# Side-chain swaps in a minibinder against MxaH

The starting design was a 72-residue helical minibinder set against a mostly helical face of MxaH from Methylocaldum.

Target sequence: MAESAANAPDRVDKLRKAKFLNLTENEVAAEWLALQEHREDPSYRPSSGDIAEFEQRIKLLARYTQEDRRMVANRTVQTRDLLAEHDVHETLLTLLDGMADVAEAHVVGNYGTYCQWYVNLRQGRLDHRQALQQMMALKRAP

Starting binder sequence: MTLDELFAKLEKEGIPVPEEKKKAIREAVKKKGRKEAQFEIFEILSEGLEKENPKKFFILMRIMNEFNKEAQ

Modelled complex:
């Protein structure tokens, strides 16, 4: 068949299906997060406003934790997925906002460690607000 | 799950735990107790994994969640 171009998935559809971002994918991290937030809707296409909401949050977290945007994105999706395995459901935006508050309170830290700490507290039956309050009250993860 | 079982489980999943990491983790547990050391353990184990292997990092998160749950 000479007409394979009409059947190729477009850039957005390829990005939607990515399970995680690789080393070169910082510039699409916010767009990928928007797609992952709406993972159940294959017709969803992020607006520039949708992307900007994620971009603001991952840039802030990347600065606070001295990690790159794709690492922040990967960890956030992995955290949502791990929580869901234990029947705890949070949006990516809610997680990013919570982790930004924690990271601001702790100046220096590893984003993955904040994510693991949050998962442990939610597994320990604290709700979202309680988990964040405990994380912000302690100056550093042990 | 014991520390030795944790290390064995990680090795089985292709996440190596060198002796210097095991020693640091045992010292942290001796000093603080397992519950208070849990995040230091995670930081030691995740070192070098975060940038290079998102799949194994997720596996580490899952195993650590089970390890920490049993400490509660």

Binder helix 3 placed F39 against target W117 and P142, and F42 against target G112, T113 and Q116. In the following loop, binder E50 and K51 lay on target M71. Helix 4 ran along target F20, R75, Q78, L82, H86 and N120, with a salt bridge from binder R62 to target E85.

All structures, and all verdicts on whether binding rose, fell or held, came from computation rather than measurement. Each trial was compared with the parent sequence, meaning the best design up to that point. Swaps always refer to binder residues.

## Trial 1: E50->I

The loop swap E50->I was predicted to impair binding severely. The glutamate had touched target M71, hydrogen-bonded to target N110 and formed a backbone hydrogen bond with target R75, although it lay near the like-charged target E67. The isoleucine variant could not be placed reliably, suggesting that a branched hydrocarbon suited this largely polar patch poorly.

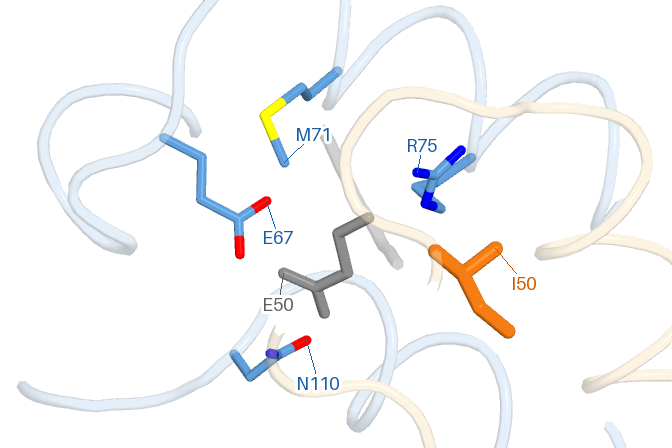
E50->I laid onto the earlier pose near target E67, M71, R75 and N110, with the old side chain gray, the new one orange and target residues blue. Throughout, dashed lines are the polar contacts of just the one model drawn; the text counts only contacts that most of the models share.

## Trial 2: E36->D and F42->G

With E36->D and F42->G in helix 3, predicted affinity fell steeply. E36 had only grazed target P142, whereas F42 had rested on target G112, T113 and Q116. No dependable binding arrangement emerged. Loss of the ring seemed the likelier cause, but the swaps were not separated.

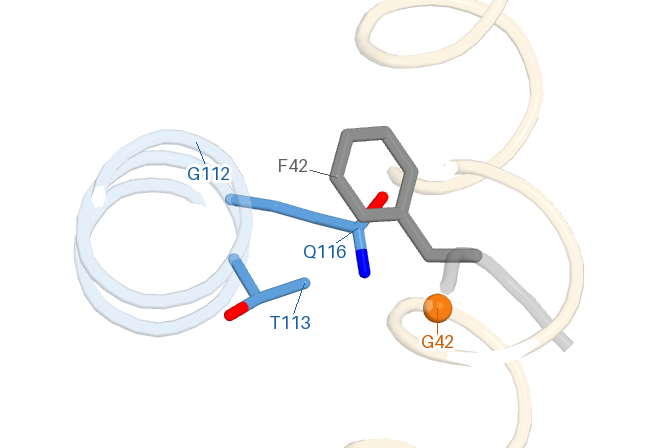
F42->G beside target G112, T113 and Q116.

## Trial 3: K32->F

Predicted affinity decreased with K32->F in helix 2. The lysine had made only marginal contact with target P142, yet the variant's position on the target became uncertain. So small a contact did not explain the result.

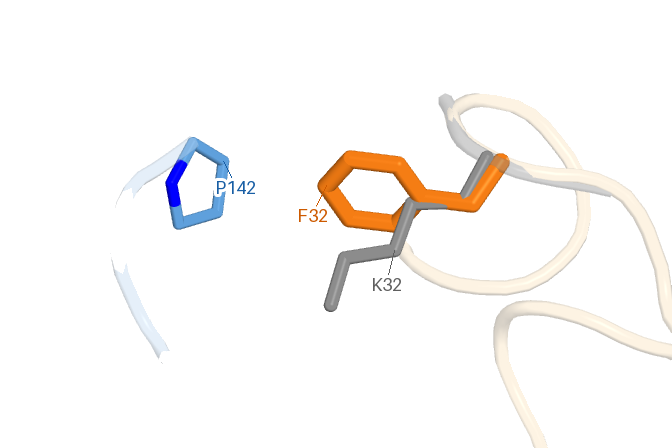
K32->F beside target P142.

## Trial 4: F39->M, F57->V and M64->Q

Combining F39->M in helix 3 with F57->V and M64->Q in helix 4 was predicted to impair binding. M39 kept contact with target W117 but traded P142 for T113. V57 still met target R75, and Q64, like the methionine, only brushed target Q116. The binder loop lost its backbone hydrogen bonds with target R70 and R75, so the binder may have settled less snugly, though no single swap could be blamed.

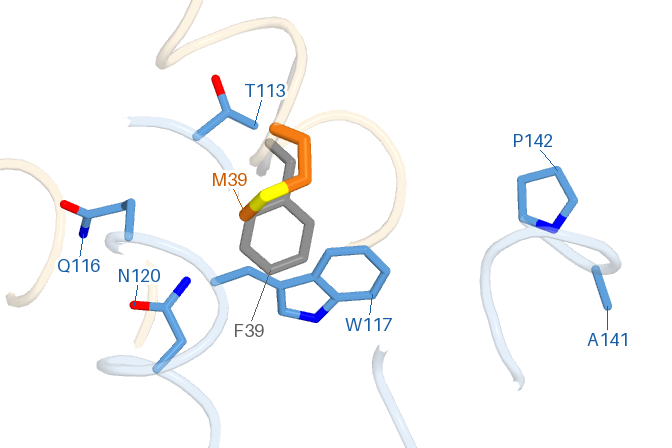
F39->M among target T113, W117, A141 and P142.

## Trial 5: F42->N

On its own, F42->N in helix 3 caused a large fall in predicted affinity. The phenyl ring had covered target G112, T113 and Q116, and without it the model found no convincing complex. A small polar amide probably could not replace that broad nonpolar surface.

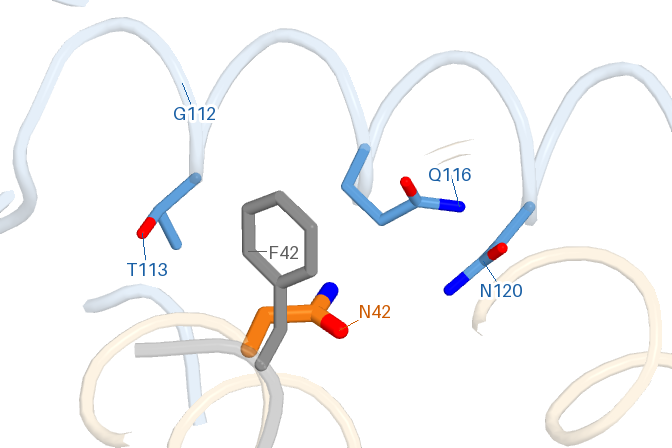
F42->N near target G112, T113, Q116 and N120.

## Trial 6: E50->Q, F57->S and F58->N

Predicted affinity dropped sharply when E50->Q in the loop accompanied F57->S and F58->N in helix 4. These swaps removed the charge near target R75, the ring lying against that arginine, and the ring covering target Q78 and L82. The variant had no well-defined placement, and any of these losses could have contributed.

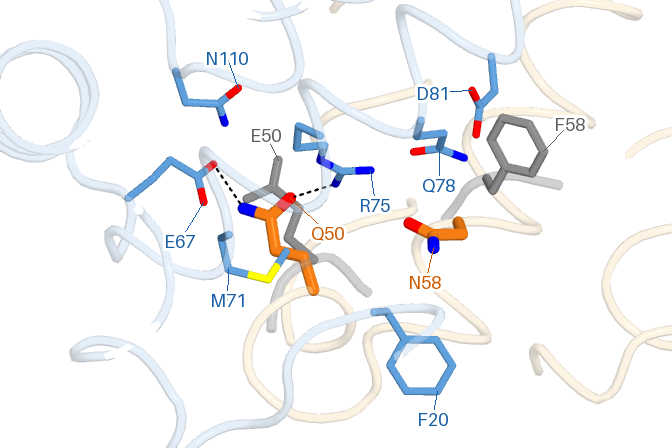
E50->Q and F58->N with target M71, R75, Q78, D81 and N110.

## Trial 7: F42->K

F42->K in helix 3 was predicted to impair binding greatly. The ring's contacts with target G112, T113 and Q116 gave way to an unresolved interface. Lysine is long but flexible and charged, so length alone apparently could not substitute for a flat hydrophobic group.

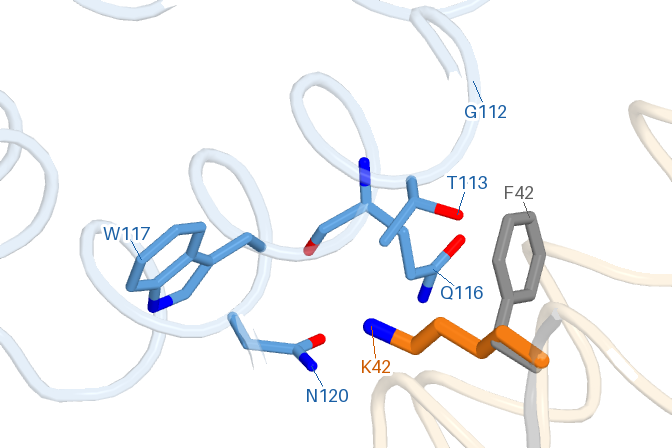
F42->K laid onto the earlier pose near target G112, T113 and Q116.

## Trial 8: M64->A and N65->L

Predicted affinity rose with M64->A and N65->L in helix 4, and this variant became the parent sequence. N65 had hydrogen-bonded to target H86, whereas L65 nestled among target L82, H86, V119 and Q123. Position 64 only skimmed target Q116 before and after. Binder E50 also no longer sat close to target E67. Leucine filling a partly hydrophobic patch was the most plausible source of the gain, although it was not tested alone.

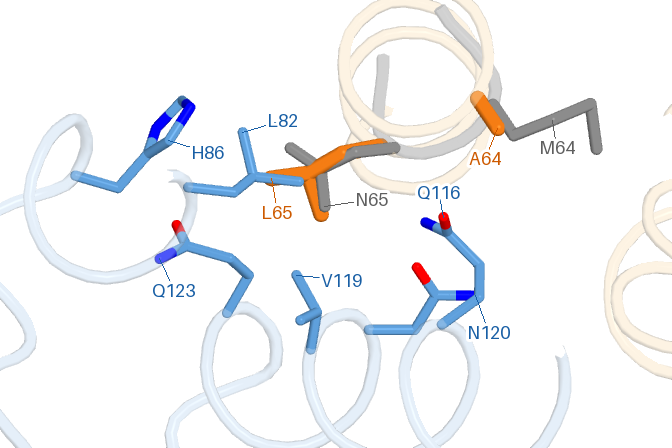
N65->L and M64->A with target L82, H86, Q116, V119 and Q123.

## Trial 9: F57->Y

The helix 4 swap F57->Y was predicted to improve binding and was carried forward. In the parent sequence, F57 had touched target R75 and G112. Tyrosine kept only the R75 contact, while neighbouring binder F58 gained one with target D81. Aromatic rings lie well against arginine, and the hydroxyl may have suited the polar surroundings or shifted the helix a little.

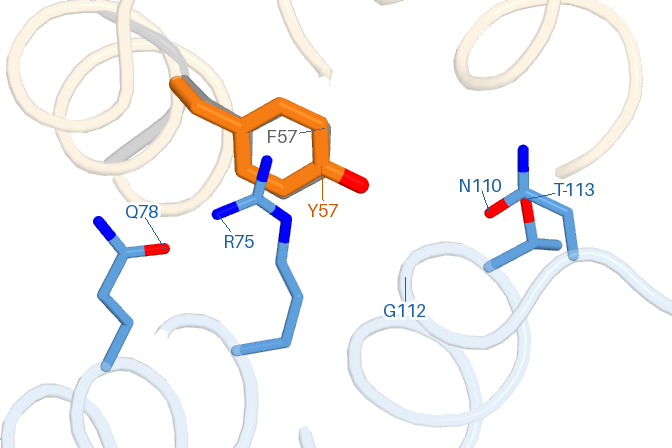
F57->Y near target R75, Q78, N110 and G112.

## Trial 10: F39->V, E43->K and A64->L

Together, F39->V and E43->K in helix 3 and A64->L in helix 4 lowered predicted affinity. V39 kept target W117 and reached A141, but positions 39 and 43 both let go of target T113. L64 found no lasting partner. New hydrogen bonds linked binder Y57 to target R75 and binder L65 to target Q123, the latter through backbone. These apparently did not offset the losses, which included binder M61's backbone hydrogen bond with target Q116 and the packing of binder L65 and N68 against target N120.

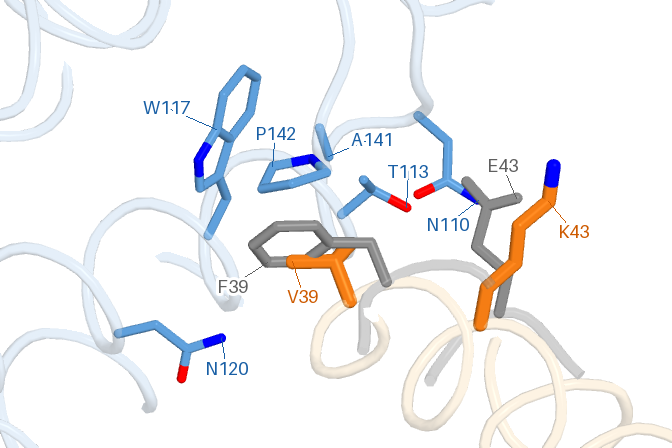
F39->V and E43->K with target T113, W117, A141 and P142.

## Trial 11: R34->K, F39->N and E50->D

Predicted affinity increased with R34->K and F39->N in helix 3 and E50->D in the loop, giving a new parent sequence. Position 34 had no persistent target contact in either form. N39 left target T113 and W117, met A141 and formed a main-chain to main-chain hydrogen bond with P142. The shorter D50 kept its charge and its contact with target M71 but lost the hydrogen bonds with R75 and N110. Binder F42 and E43 also stopped packing against target T113. The new main-chain bond may have outweighed these losses, but no swap was isolated.

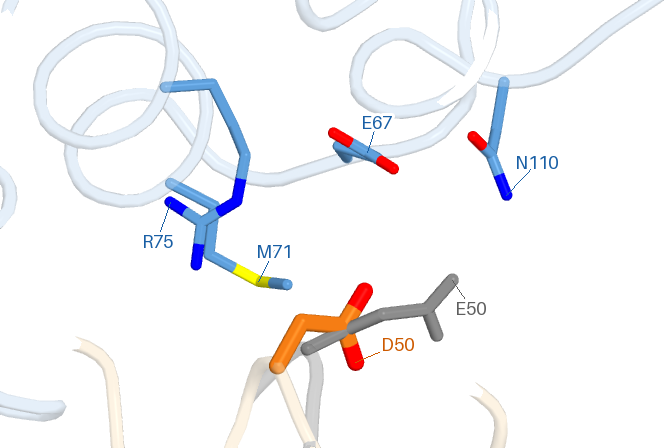
E50->D beside target E67, M71, R75 and N110.

## Trial 12: N68->L

N68->L in helix 4 was predicted to impair binding. Leucine still touched target N120 but could not reproduce the asparagine's hydrogen bond to it. Binder L65 also lost contact with that residue, and the bond between binder N39 and target P142 disappeared. The pairing of the two amides probably helped hold this end of the interface.

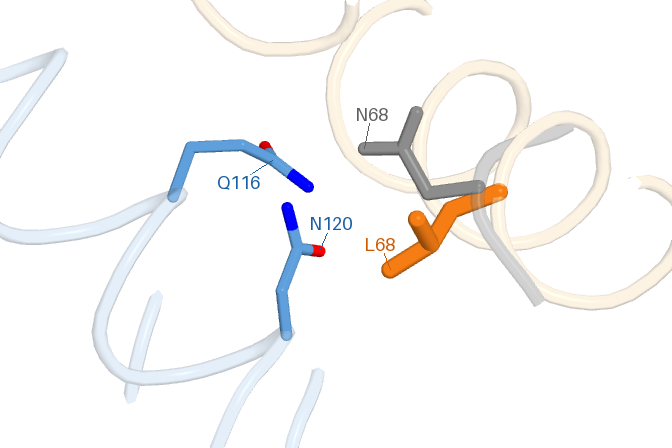
N68->L beside target Q116 and N120.

## Trial 13: F42->Y, A64->G and L65->P

A large decrease in predicted affinity followed F42->Y in helix 3 with A64->G and L65->P in helix 4. F42 had leaned on target Q116, A64 had grazed it, and L65 had filled the patch around target L82 and V119. No trustworthy complex was obtained. Adjacent glycine and proline would be expected to disrupt the helix, so the trial said little about tyrosine at 42.

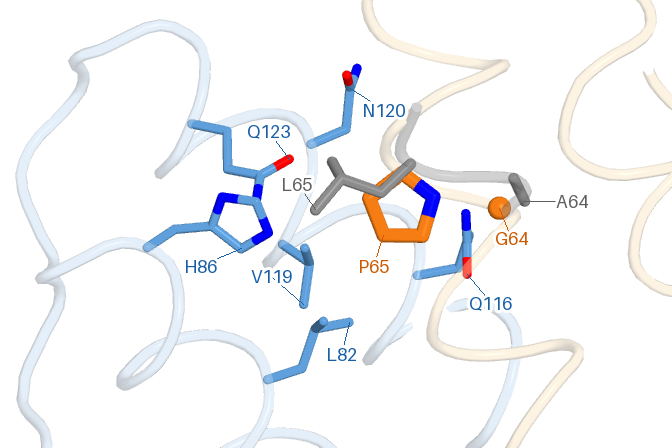
L65->P and A64->G with target L82, H86, Q116, V119 and Q123.

## Trial 14: F42->I and N68->D

Pairing F42->I in helix 3 with N68->D in helix 4 made predicted affinity fall heavily, and the binder's placement became unclear. Isoleucine lacked the flat ring that had met target Q116. Aspartate added charge beside target N120 and, unlike asparagine, had no side-chain hydrogen-bond donor. Either change could have been responsible.

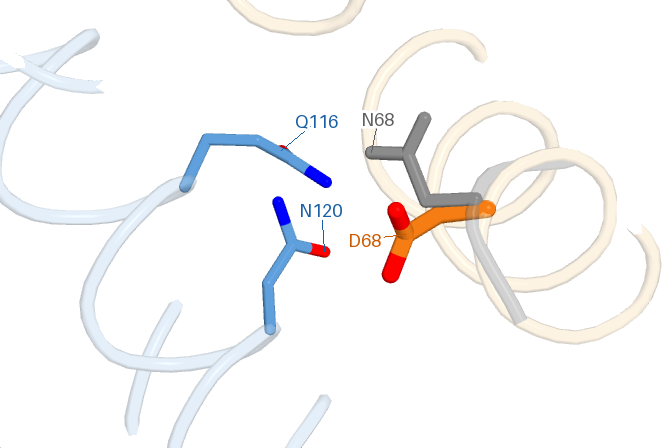
N68->D laid onto the earlier pose beside target Q116 and N120.

## Trial 15: D50->L and L65->H

D50->L in the loop and L65->H in helix 4 were predicted to impair binding markedly. The binder adopted a different pose. Position 50 left target M71 for K59, L60 and R63, while position 65 left the patch around target L82 and V119 to hydrogen-bond with target E53. Losing both the loop acid and the leucine probably made the original site less attractive.

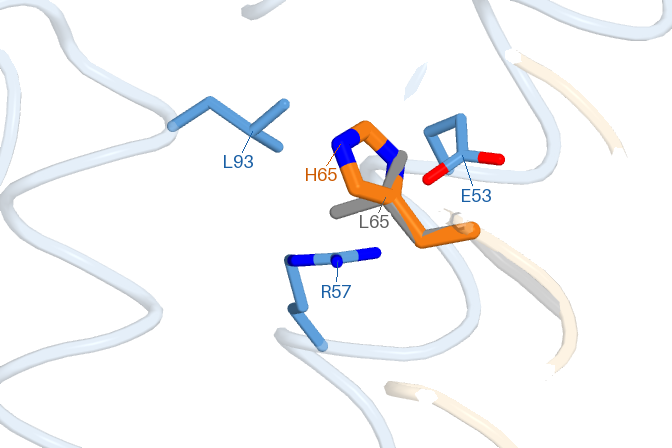
L65->H near target E53, R57 and L93, with the old binder laid onto the new pose.

## Trial 16: K51->R and K55->R

Predicted affinity was essentially unchanged by K51->R in the loop and K55->R in helix 4, so the parent sequence was retained. R51 kept contact with target M71 and added a salt bridge to target D68 and a backbone hydrogen bond with target R70, but it also approached R70's positive charge. R55 touched target F20 more lightly than lysine had. The gains and costs may have cancelled.

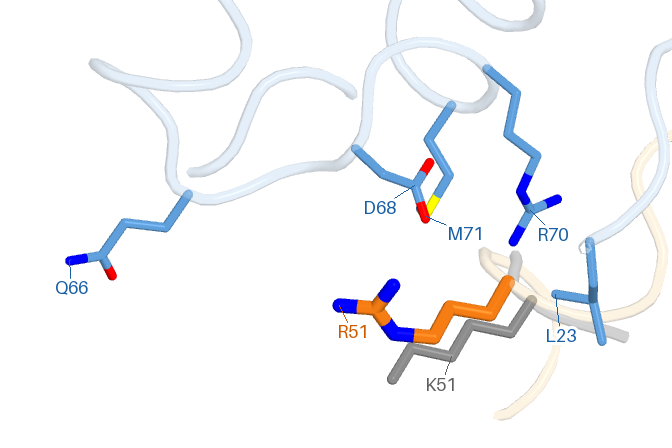
K51->R among target D68, R70 and M71.

## Trial 17: D50->T, M61->S and A64->V

With D50->T in the loop and M61->S and A64->V in helix 4, predicted affinity decreased greatly. D50 had touched target M71, M61 had lain against target L82 with a backbone hydrogen bond to Q116, and A64 had been peripheral. The variant could not be positioned with any certainty. Lost charge, lost nonpolar bulk and weaker helix formers were all plausible causes.

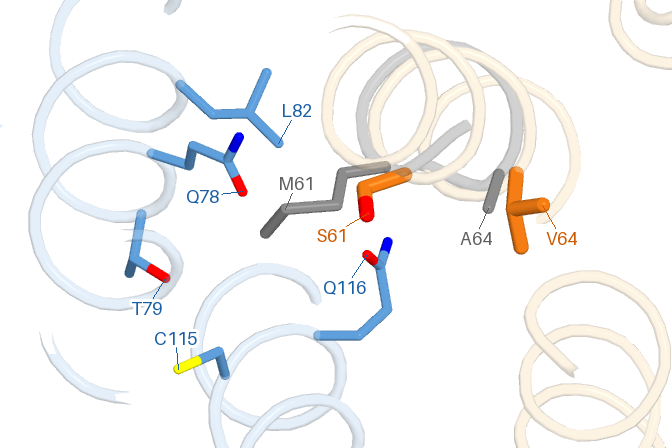
M61->S and A64->V laid onto the earlier pose near target L82, C115 and Q116.

## The final design

The best design came from trial 11 and carried R34->K, F39->N, E50->D, F57->Y, M64->A and N65->L. Its predicted affinity was far higher than that of the start, and its interface was modelled with confidence.

Final binder sequence: MTLDELFAKLEKEGIPVPEEKKKAIREAVKKKGKKEAQNEIFEILSEGLDKENPKKYFILMRIALEFNKEAQ

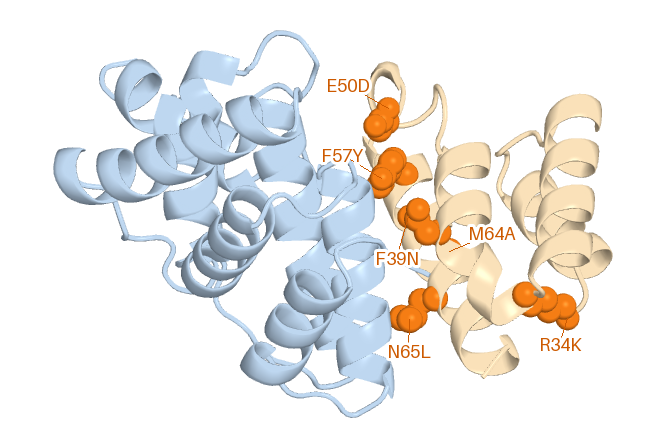
The whole final complex, with the target pale blue, the binder pale orange and side chains that differ from the start as orange spheres.

## What MxaH wants from a binder

The predictions favored a nonpolar strip on binder helix 4, with F58, M61 and L65 around target L82 and the leucine reaching V119. Tyrosine was preferred to phenylalanine at binder position 57, against target R75. In helix 3, binder F42 against target Q116 appeared essential: every variant replacing it had far lower predicted affinity, including the isolated asparagine and lysine swaps.

Around this core, the predictions favored polar groups: an acid at binder position 50 near target M71 and R75, and asparagine at 68 to hydrogen-bond with target N120. Binder N39 met the target backbone at P142, and binder E43 hydrogen-bonded to target T113, though neither position was tested alone. The salt bridge from binder R62 to target E85 remained in the final design but was never probed.

The predictions argued against removing the ring at binder position 42, neutralizing position 50, or placing hydrophobic residues at 32 or 68. Less directly, they disfavored small polar residues in the nonpolar strip and helix breakers at 64 and 65.